The target was a protein-tyrosine-phosphatase from Planctomycetota.

Target sequence: MRTVLFVCTGNTCRSPLAEAIAREWSRQQGLREQLFFASAGTHASSGSPIAEETVVALQNFGIEHSGTSKPLTAEMIRKADHVICMTPGHAEEARHLVENDPDASAKIVLLNPDEPIDDPIGMGQKAYDALAKKFRTLIPQRMKELLSHEDRSRVGSSG

Starting minibinder sequence: MSLAELRREYRETYLKDDSVADELHEVRVEHEQKKKSQGKPTPEEERAFKKEARRLKREMRKLEKRLRELKEEIARQ

Structure prediction before any mutation:
């Protein structure tokens, strides 16, 4: 059983969206017994509901999710096998929590190393829907890289 | 059942499946923490852990089957 922790700021939009999409992907892959997904926020209150726009965006793909926000803790980082952050700022905050723990710090990576995941708050339902569509591509690719495959350069061979 | 009732049952079943998966995770975390603090589990401890994990996995499979049935029925609406 591997634990994967998604991290954003408030734990009501980006990281719950990623968590729910990853969980559904693992169900479809027959990996539910091998993978556990959670999410937390670098500046989250405990107990805030996830955004309605997140729920609606997920439902467009037949995914349901409920839960409440959780503040990120050093214990969560140490217990996780992978800590997947939405932005470099989130990764820096996570590393600060486990300062002087190189094993814990080594688990902290970005969802998209090439581009930060923008905050959809205040941008309307279309921004949440677009983010969900993006995550349905990014998350399976990132999970494969972290679990077994490390070769990211196979695309674009005809050039 | 109406489409609204089907979607409500789908959501409830989906969220119940996630809740059972959370419980399985907690059972596994507790087992690993005991190994770190107490060393290798006794045969009795290992059997109890496997029995509980197996029960929860069976429940998840039943819920996943129901989710597939509900998804098909919703698609027929």

All structures and binding outcomes described here were computed rather than measured.

The first variant combined Arg11Leu and Leu67Phe. In the binder's first helix, Arg11 lay against target Glu64 and formed a salt bridge with it, while Leu67, in the second helix, grazed target Arg27. The predicted binding outlook was strongly negative, and the starting design remained the current lead. No reliable bound arrangement emerged. Losing the salt bridge may have mattered, but neither replacement was tested alone.

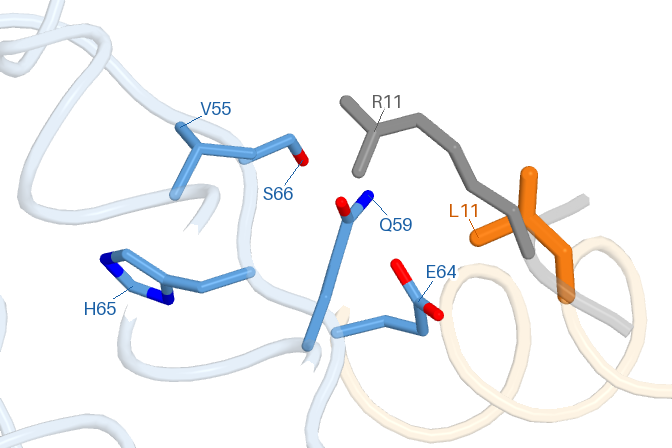
Arg11Leu, with the old side chain in gray, the new one in orange, and target residues including Glu64, His65 and Ser66 in blue. These views use one predicted model apiece and draw its polar contacts as dashes; some don't hold up in repeat predictions, and the text doesn't count them.

Asp17Pro replaced a first-helix aspartate that formed salt bridges with target Arg27 and Arg32. Applied to the current lead, it was predicted to disfavor binding heavily. The binder could not be placed with confidence. Proline lacks both a negative charge and a backbone amide hydrogen, so it probably gave up the arginine pairing and strained the helix.

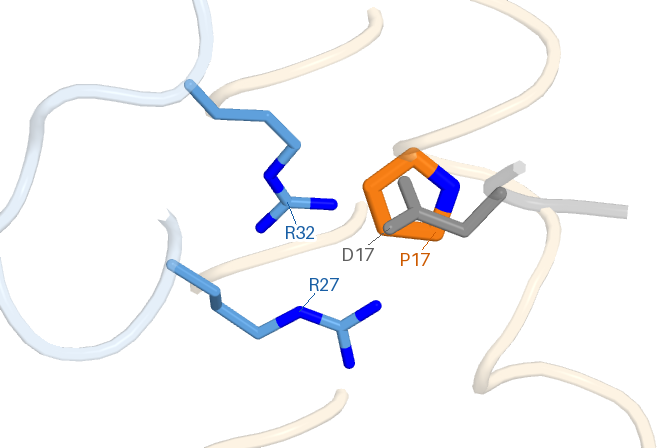
Asp17Pro beside target Arg27 and Arg32.

Tyr10Ile changed a first-helix residue that rested against target Gly62 and Glu64 and hydrogen-bonded to the Gly62 backbone. With this replacement, computed affinity fell sharply. No dependable complex was found. Short, branched isoleucine has no hydroxyl and presumably could not reproduce tyrosine's reach or hydrogen bond.

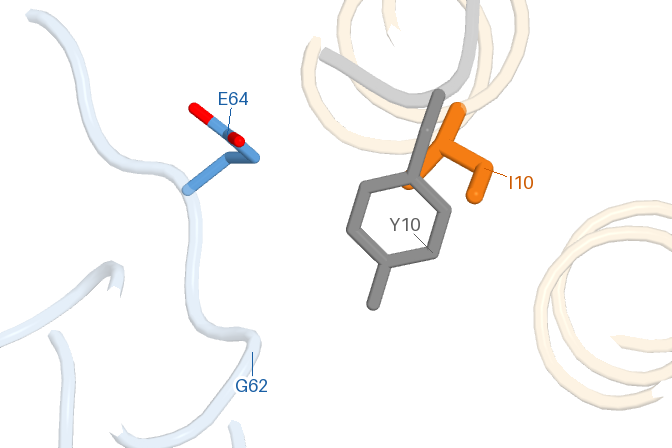
Tyr10Ile with target Gly62 and Glu64.

Leu15Gln altered a first-helix leucine that nestled against target Glu64, His65 and Ser66. The variant's modelled grip was looser than before. Gln15 made no lasting contact, and binder Arg11 lost its salt bridge to target Glu64. Leucine's nonpolar packing may have steadied that neighboring charge pair.

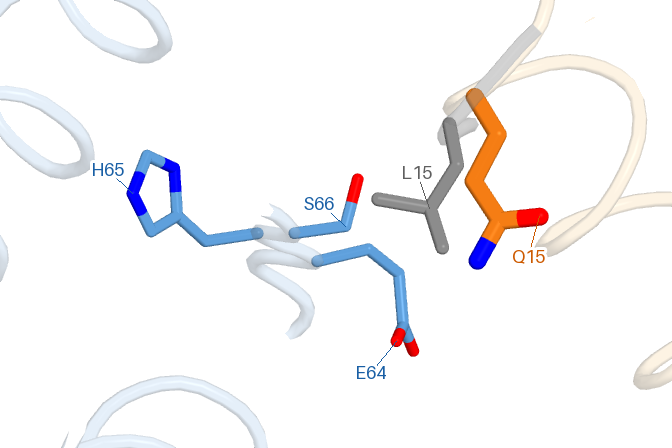
Leu15Gln near target Glu64, His65 and Ser66.

Leu15Tyr put an aromatic ring in place of the same leucine on that target loop. The predicted outlook was negative. Tyr15 touched target Glu64 and His65 but not Ser66, and the binder's Arg11 salt bridge again disappeared. Since both an amide and a larger ring fell short, leucine's size and shape probably mattered along with its nonpolar character.

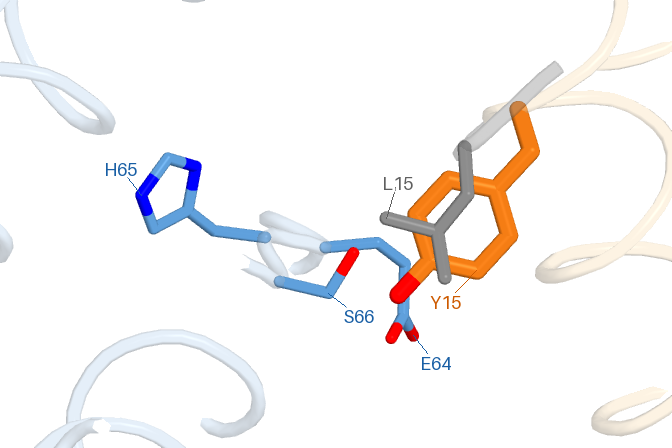
Leu15Tyr near target Glu64, His65 and Ser66.

Arg11Asp and Lys57Glu reversed two binder charges. Arg11 had paired with target Glu64, and Lys57, in the second helix, had leaned on target Glu33. Together the replacements were predicted to disfavor binding strongly. The variant had no trustworthy placement. Each new acid would have faced a target glutamate, making repulsion plausible, though their separate effects were unknown.

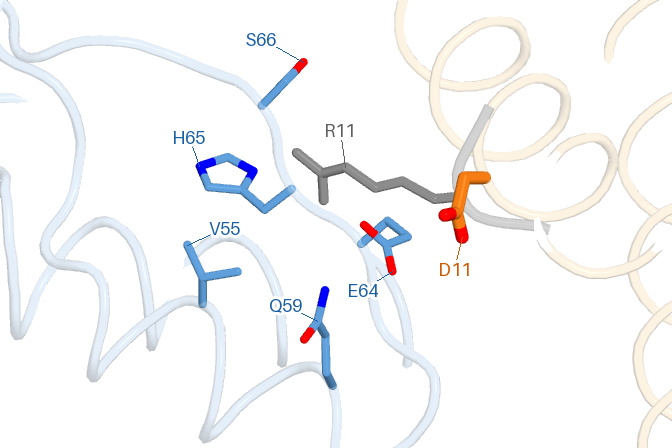
Arg11Asp with target residues including Gln59, Glu64 and His65.

Tyr14Trp enlarged a first-helix residue that hydrogen-bonded to target Glu24 and Arg27 and lay against target Arg27, Ile63 and Glu64. Predicted affinity dropped steeply. No convincing bound structure resulted. Tryptophan is bulkier and lacks the hydroxyl that lets tyrosine both donate and accept hydrogen bonds, so an aromatic ring alone was apparently insufficient.

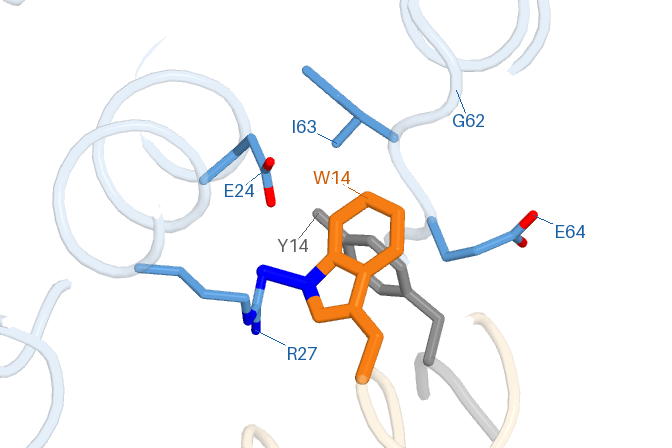
Tyr14Trp among target Glu24, Arg27, Ile63 and Glu64.

Arg61Tyr exchanged a second-helix arginine that formed a salt bridge with target Glu33. The modelled grip was about as tight as before, and the current lead was kept. Tyr61 found no steady partner. Binder Arg28 took up a salt bridge with Glu33 while leaving target Met1, and the binder's own Glu64 stopped resting on target Arg27. The new charge pair may have offset the losses.

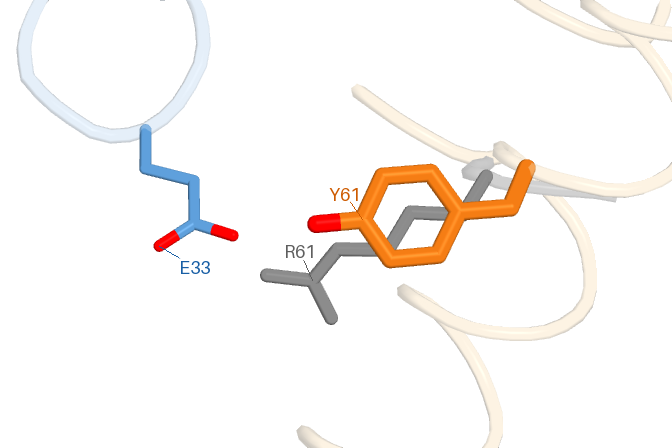
Arg61Tyr and target Glu33.

Ala21Gly removed a methyl group from a first-helix residue that only brushed target Arg32. The predicted outlook was positive, and this variant became the current lead. Gly21 still hardly touched Arg32, but binder Asp17 gained a backbone hydrogen bond with that arginine. Glycine usually destabilizes helices, yet here the extra room or flexibility may have let the neighboring groups settle together.

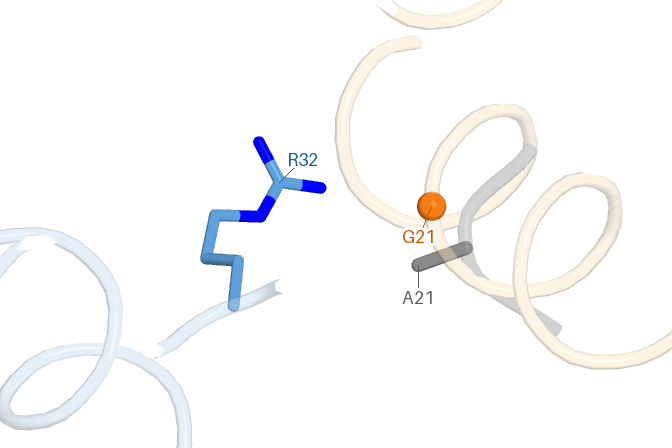
Ala21Gly beside target Arg32.

Asp18Asn neutralized a first-helix residue that, in the current lead, lay against target Arg23 and formed a salt bridge with target Arg27. The replacement was predicted to favor binding and was carried forward with Gly21. Asn18 hydrogen-bonded to Arg27 and to the backbone of target Glu64. Unlike a carboxylate, an amide can donate hydrogen bonds as well as accept them, which probably suited a position between an arginine and exposed backbone.

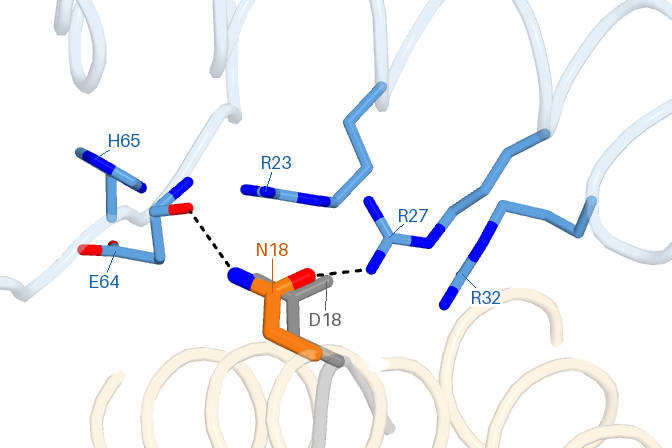
Asp18Asn with target residues including Arg23, Arg27 and Glu64.

Tyr10Gln substituted a flexible amide for the ring that covered target Gly62 and Glu64 and bonded to the Gly62 backbone. Computed affinity fell far below that of the current lead. Gln10 held no persistent contact, although binder Asn18 now touched target Arg23. Taken with the isoleucine result, this suggested that the site needed tyrosine's combination of a flat surface and a well-placed hydroxyl.

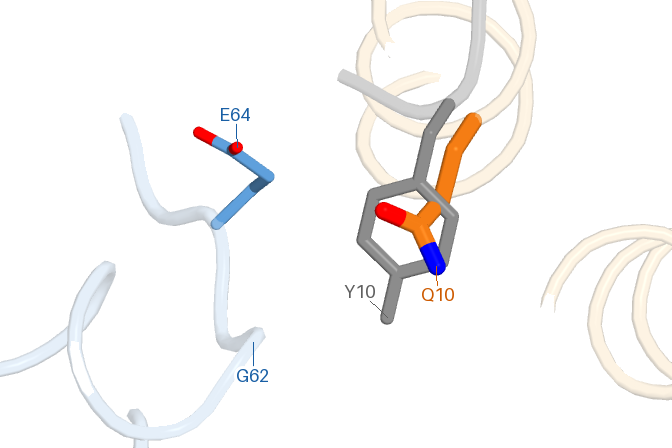
Tyr10Gln with target Gly62 and Glu64.

Asp17Gln replaced the aspartate that paired with target Arg27 and Arg32 and now also shared a backbone hydrogen bond with Arg32. The predicted grip was much looser. Gln17 merely skimmed the arginines. Binder Tyr14 and Asn18 lost their hydrogen bonds to Arg27, and binder Glu64 lost its salt bridge to Arg32. The charge on Asp17, also absent with proline, seemed to position these arginines for other partners.

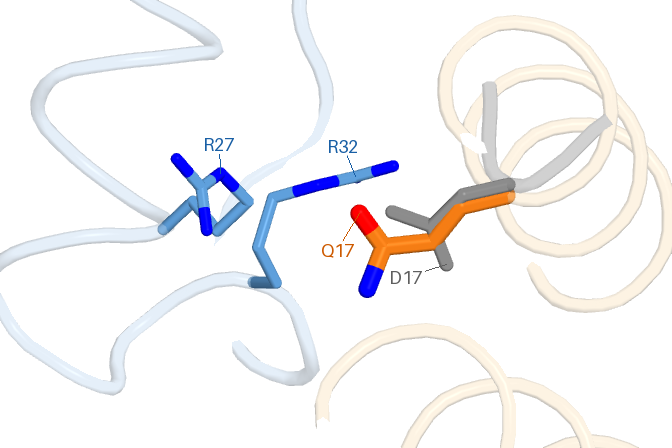
Asp17Gln beside target Arg27 and Arg32.

Tyr14Lys put a flexible, positive side chain where tyrosine had hydrogen-bonded to target Glu24 and Arg27 and fitted against them and target Ile63 and Glu64. The computed outlook was strongly negative. The binder's position on the target became uncertain. Like tryptophan, lysine lacked the phenolic hydroxyl, and its charge may also have been unwelcome beside Arg27.

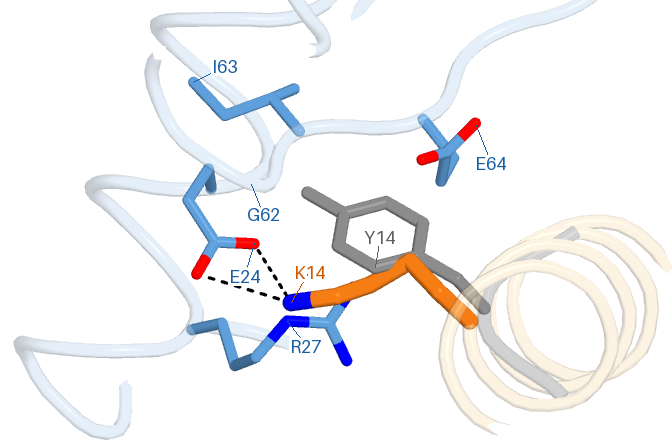
Tyr14Lys among target Glu24, Arg27, Ile63 and Glu64.

Glu64Tyr changed a glutamate in the binder's second helix that rested on target Arg27 and formed a salt bridge with target Arg32. Applied to the current lead, it was predicted to disfavor binding. Tyr64 still lay against Arg27 but could not supply the salt bridge, suggesting that negative charge contributed something packing alone did not.

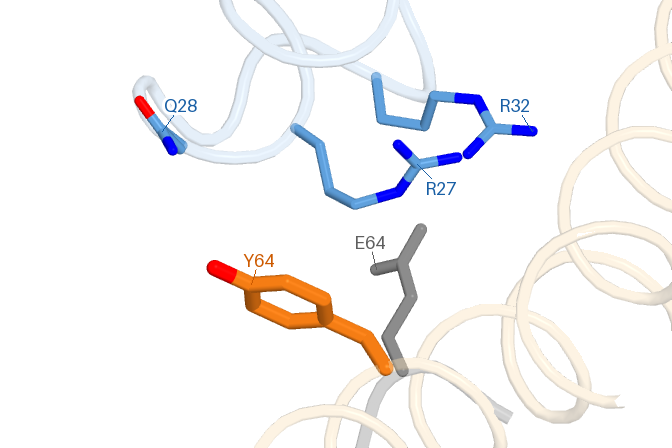
Binder Glu64Tyr with target Arg27, Gln28 and Arg32.

Tyr14Lys and Asp17Lys were then combined, replacing the tyrosine bonded to target Glu24 and Arg27 and the aspartate paired with target Arg27 and Arg32. Modelled affinity fell greatly. No credible docking arrangement appeared. Tyr14Lys had already been very damaging alone, and a further positive charge facing the arginines probably added repulsion.

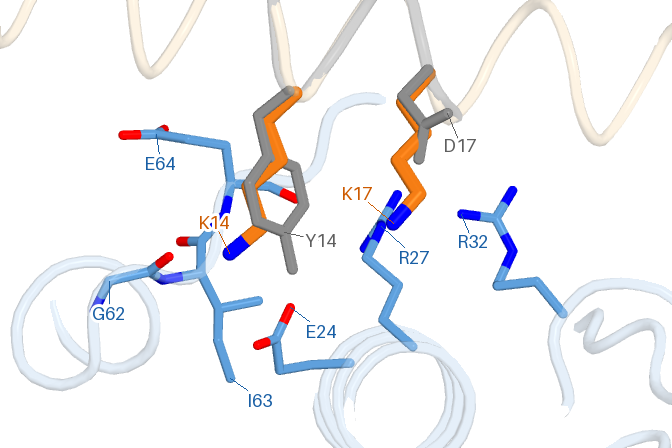
Tyr14Lys and Asp17Lys laid onto the earlier design's pose, with target residues including Glu24, Arg27 and Arg32.

Arg28Tyr came with Leu67Ile. Arg28, in the first helix, touched target Met1 and hydrogen-bonded to the backbone of target Glu33, while Leu67 had no consistent contact. The predicted grip was tighter, and both replacements joined the current lead. Tyr28 lay against Met1 without the backbone bond, and Ile67 grazed target Arg27. Binder Leu24 and His25 also gained contact with Met1, as did binder Asn18 with target Arg23. A nonpolar cluster around the methionine may explain the gain, though neither replacement could be credited separately.

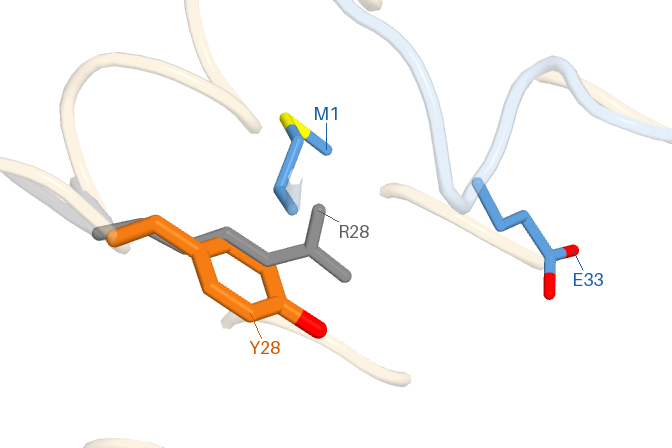
Arg28Tyr near target Met1 and Glu33.

Leu24Lys and Met60Leu changed one residue in each binder helix. Leu24 had rested on target Met1, and Met60 on target Arg32. The predicted outlook was strongly negative. Lys24 formed a salt bridge with target Glu33, while Leu60 scarcely reached Arg32. Binder His25 lost its contact with Met1 and a hydrogen bond to target Thr3, and binder Asn18 left target Arg23. The added salt bridge apparently could not repay these losses, whichever replacement caused them.

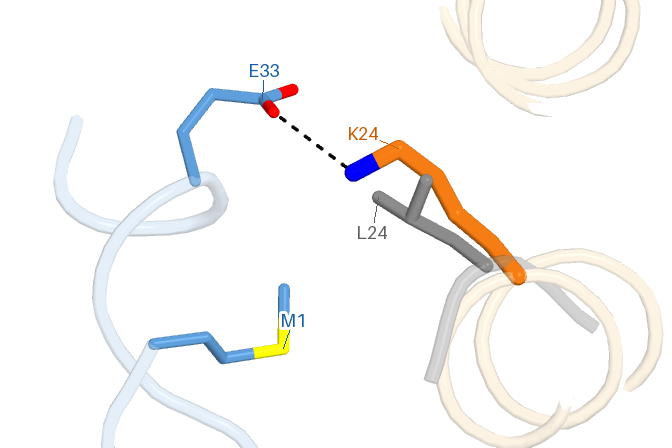
Leu24Lys near target Met1 and Glu33.

Arg61Pro placed proline in the second helix, where arginine had paired with target Glu33. It was predicted to be roughly binding-neutral and was not carried forward. Pro61 made no stable contact. As with tyrosine at this position, the salt bridge seemed dispensable, although the contacts did not explain why the helix tolerated proline.

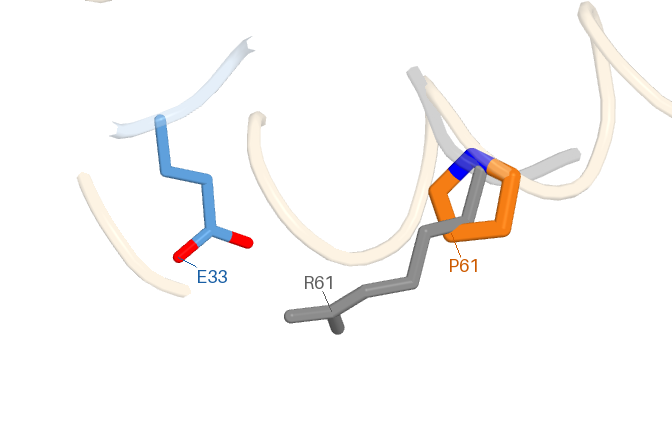
Arg61Pro and target Glu33.

The best design overall carried Asp18Asn, Ala21Gly, Arg28Tyr and Leu67Ile. It was predicted to bind far better than the starting design, and its interface was modelled with confidence.

Final sequence: MSLAELRREYRETYLKDNSVGDELHEVYVEHEQKKKSQGKPTPEEERAFKKEARRLKREMRKLEKRIRELKEEIARQ

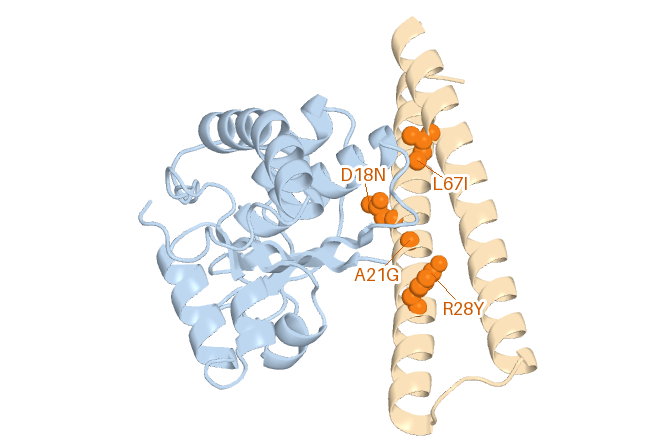
The whole final complex, with the target in pale blue, the binder in pale orange, and side chains that differ from the start as orange spheres.

Against this target, the predictions favored a binder whose first helix carried most of the interface. They preferred tyrosine at binder position 10, bonding to the backbone of target Gly62, and at position 14, bridging target Glu24 and Arg27. Compact, nonpolar leucine suited position 15, beside a positive Arg11 paired with target Glu64, although Arg11 was never replaced alone. Target Arg27 and Arg32 were best met by acids at binder positions 17 and 64, with a neutral amide at 18 and glycine at 21.

On the less direct evidence of paired replacements, the predictions also favored binder Leu24, His25 and Tyr28 gathered around target Met1, and binder Met60 against target Arg32. Binder position 61 tolerated losing its charge. The changes to avoid, by these predictions, were giving up Tyr10, Tyr14 or Leu15, removing the acids at 17 and 64, placing like charges opposite one another, and trading the packing around target Met1 for a salt bridge.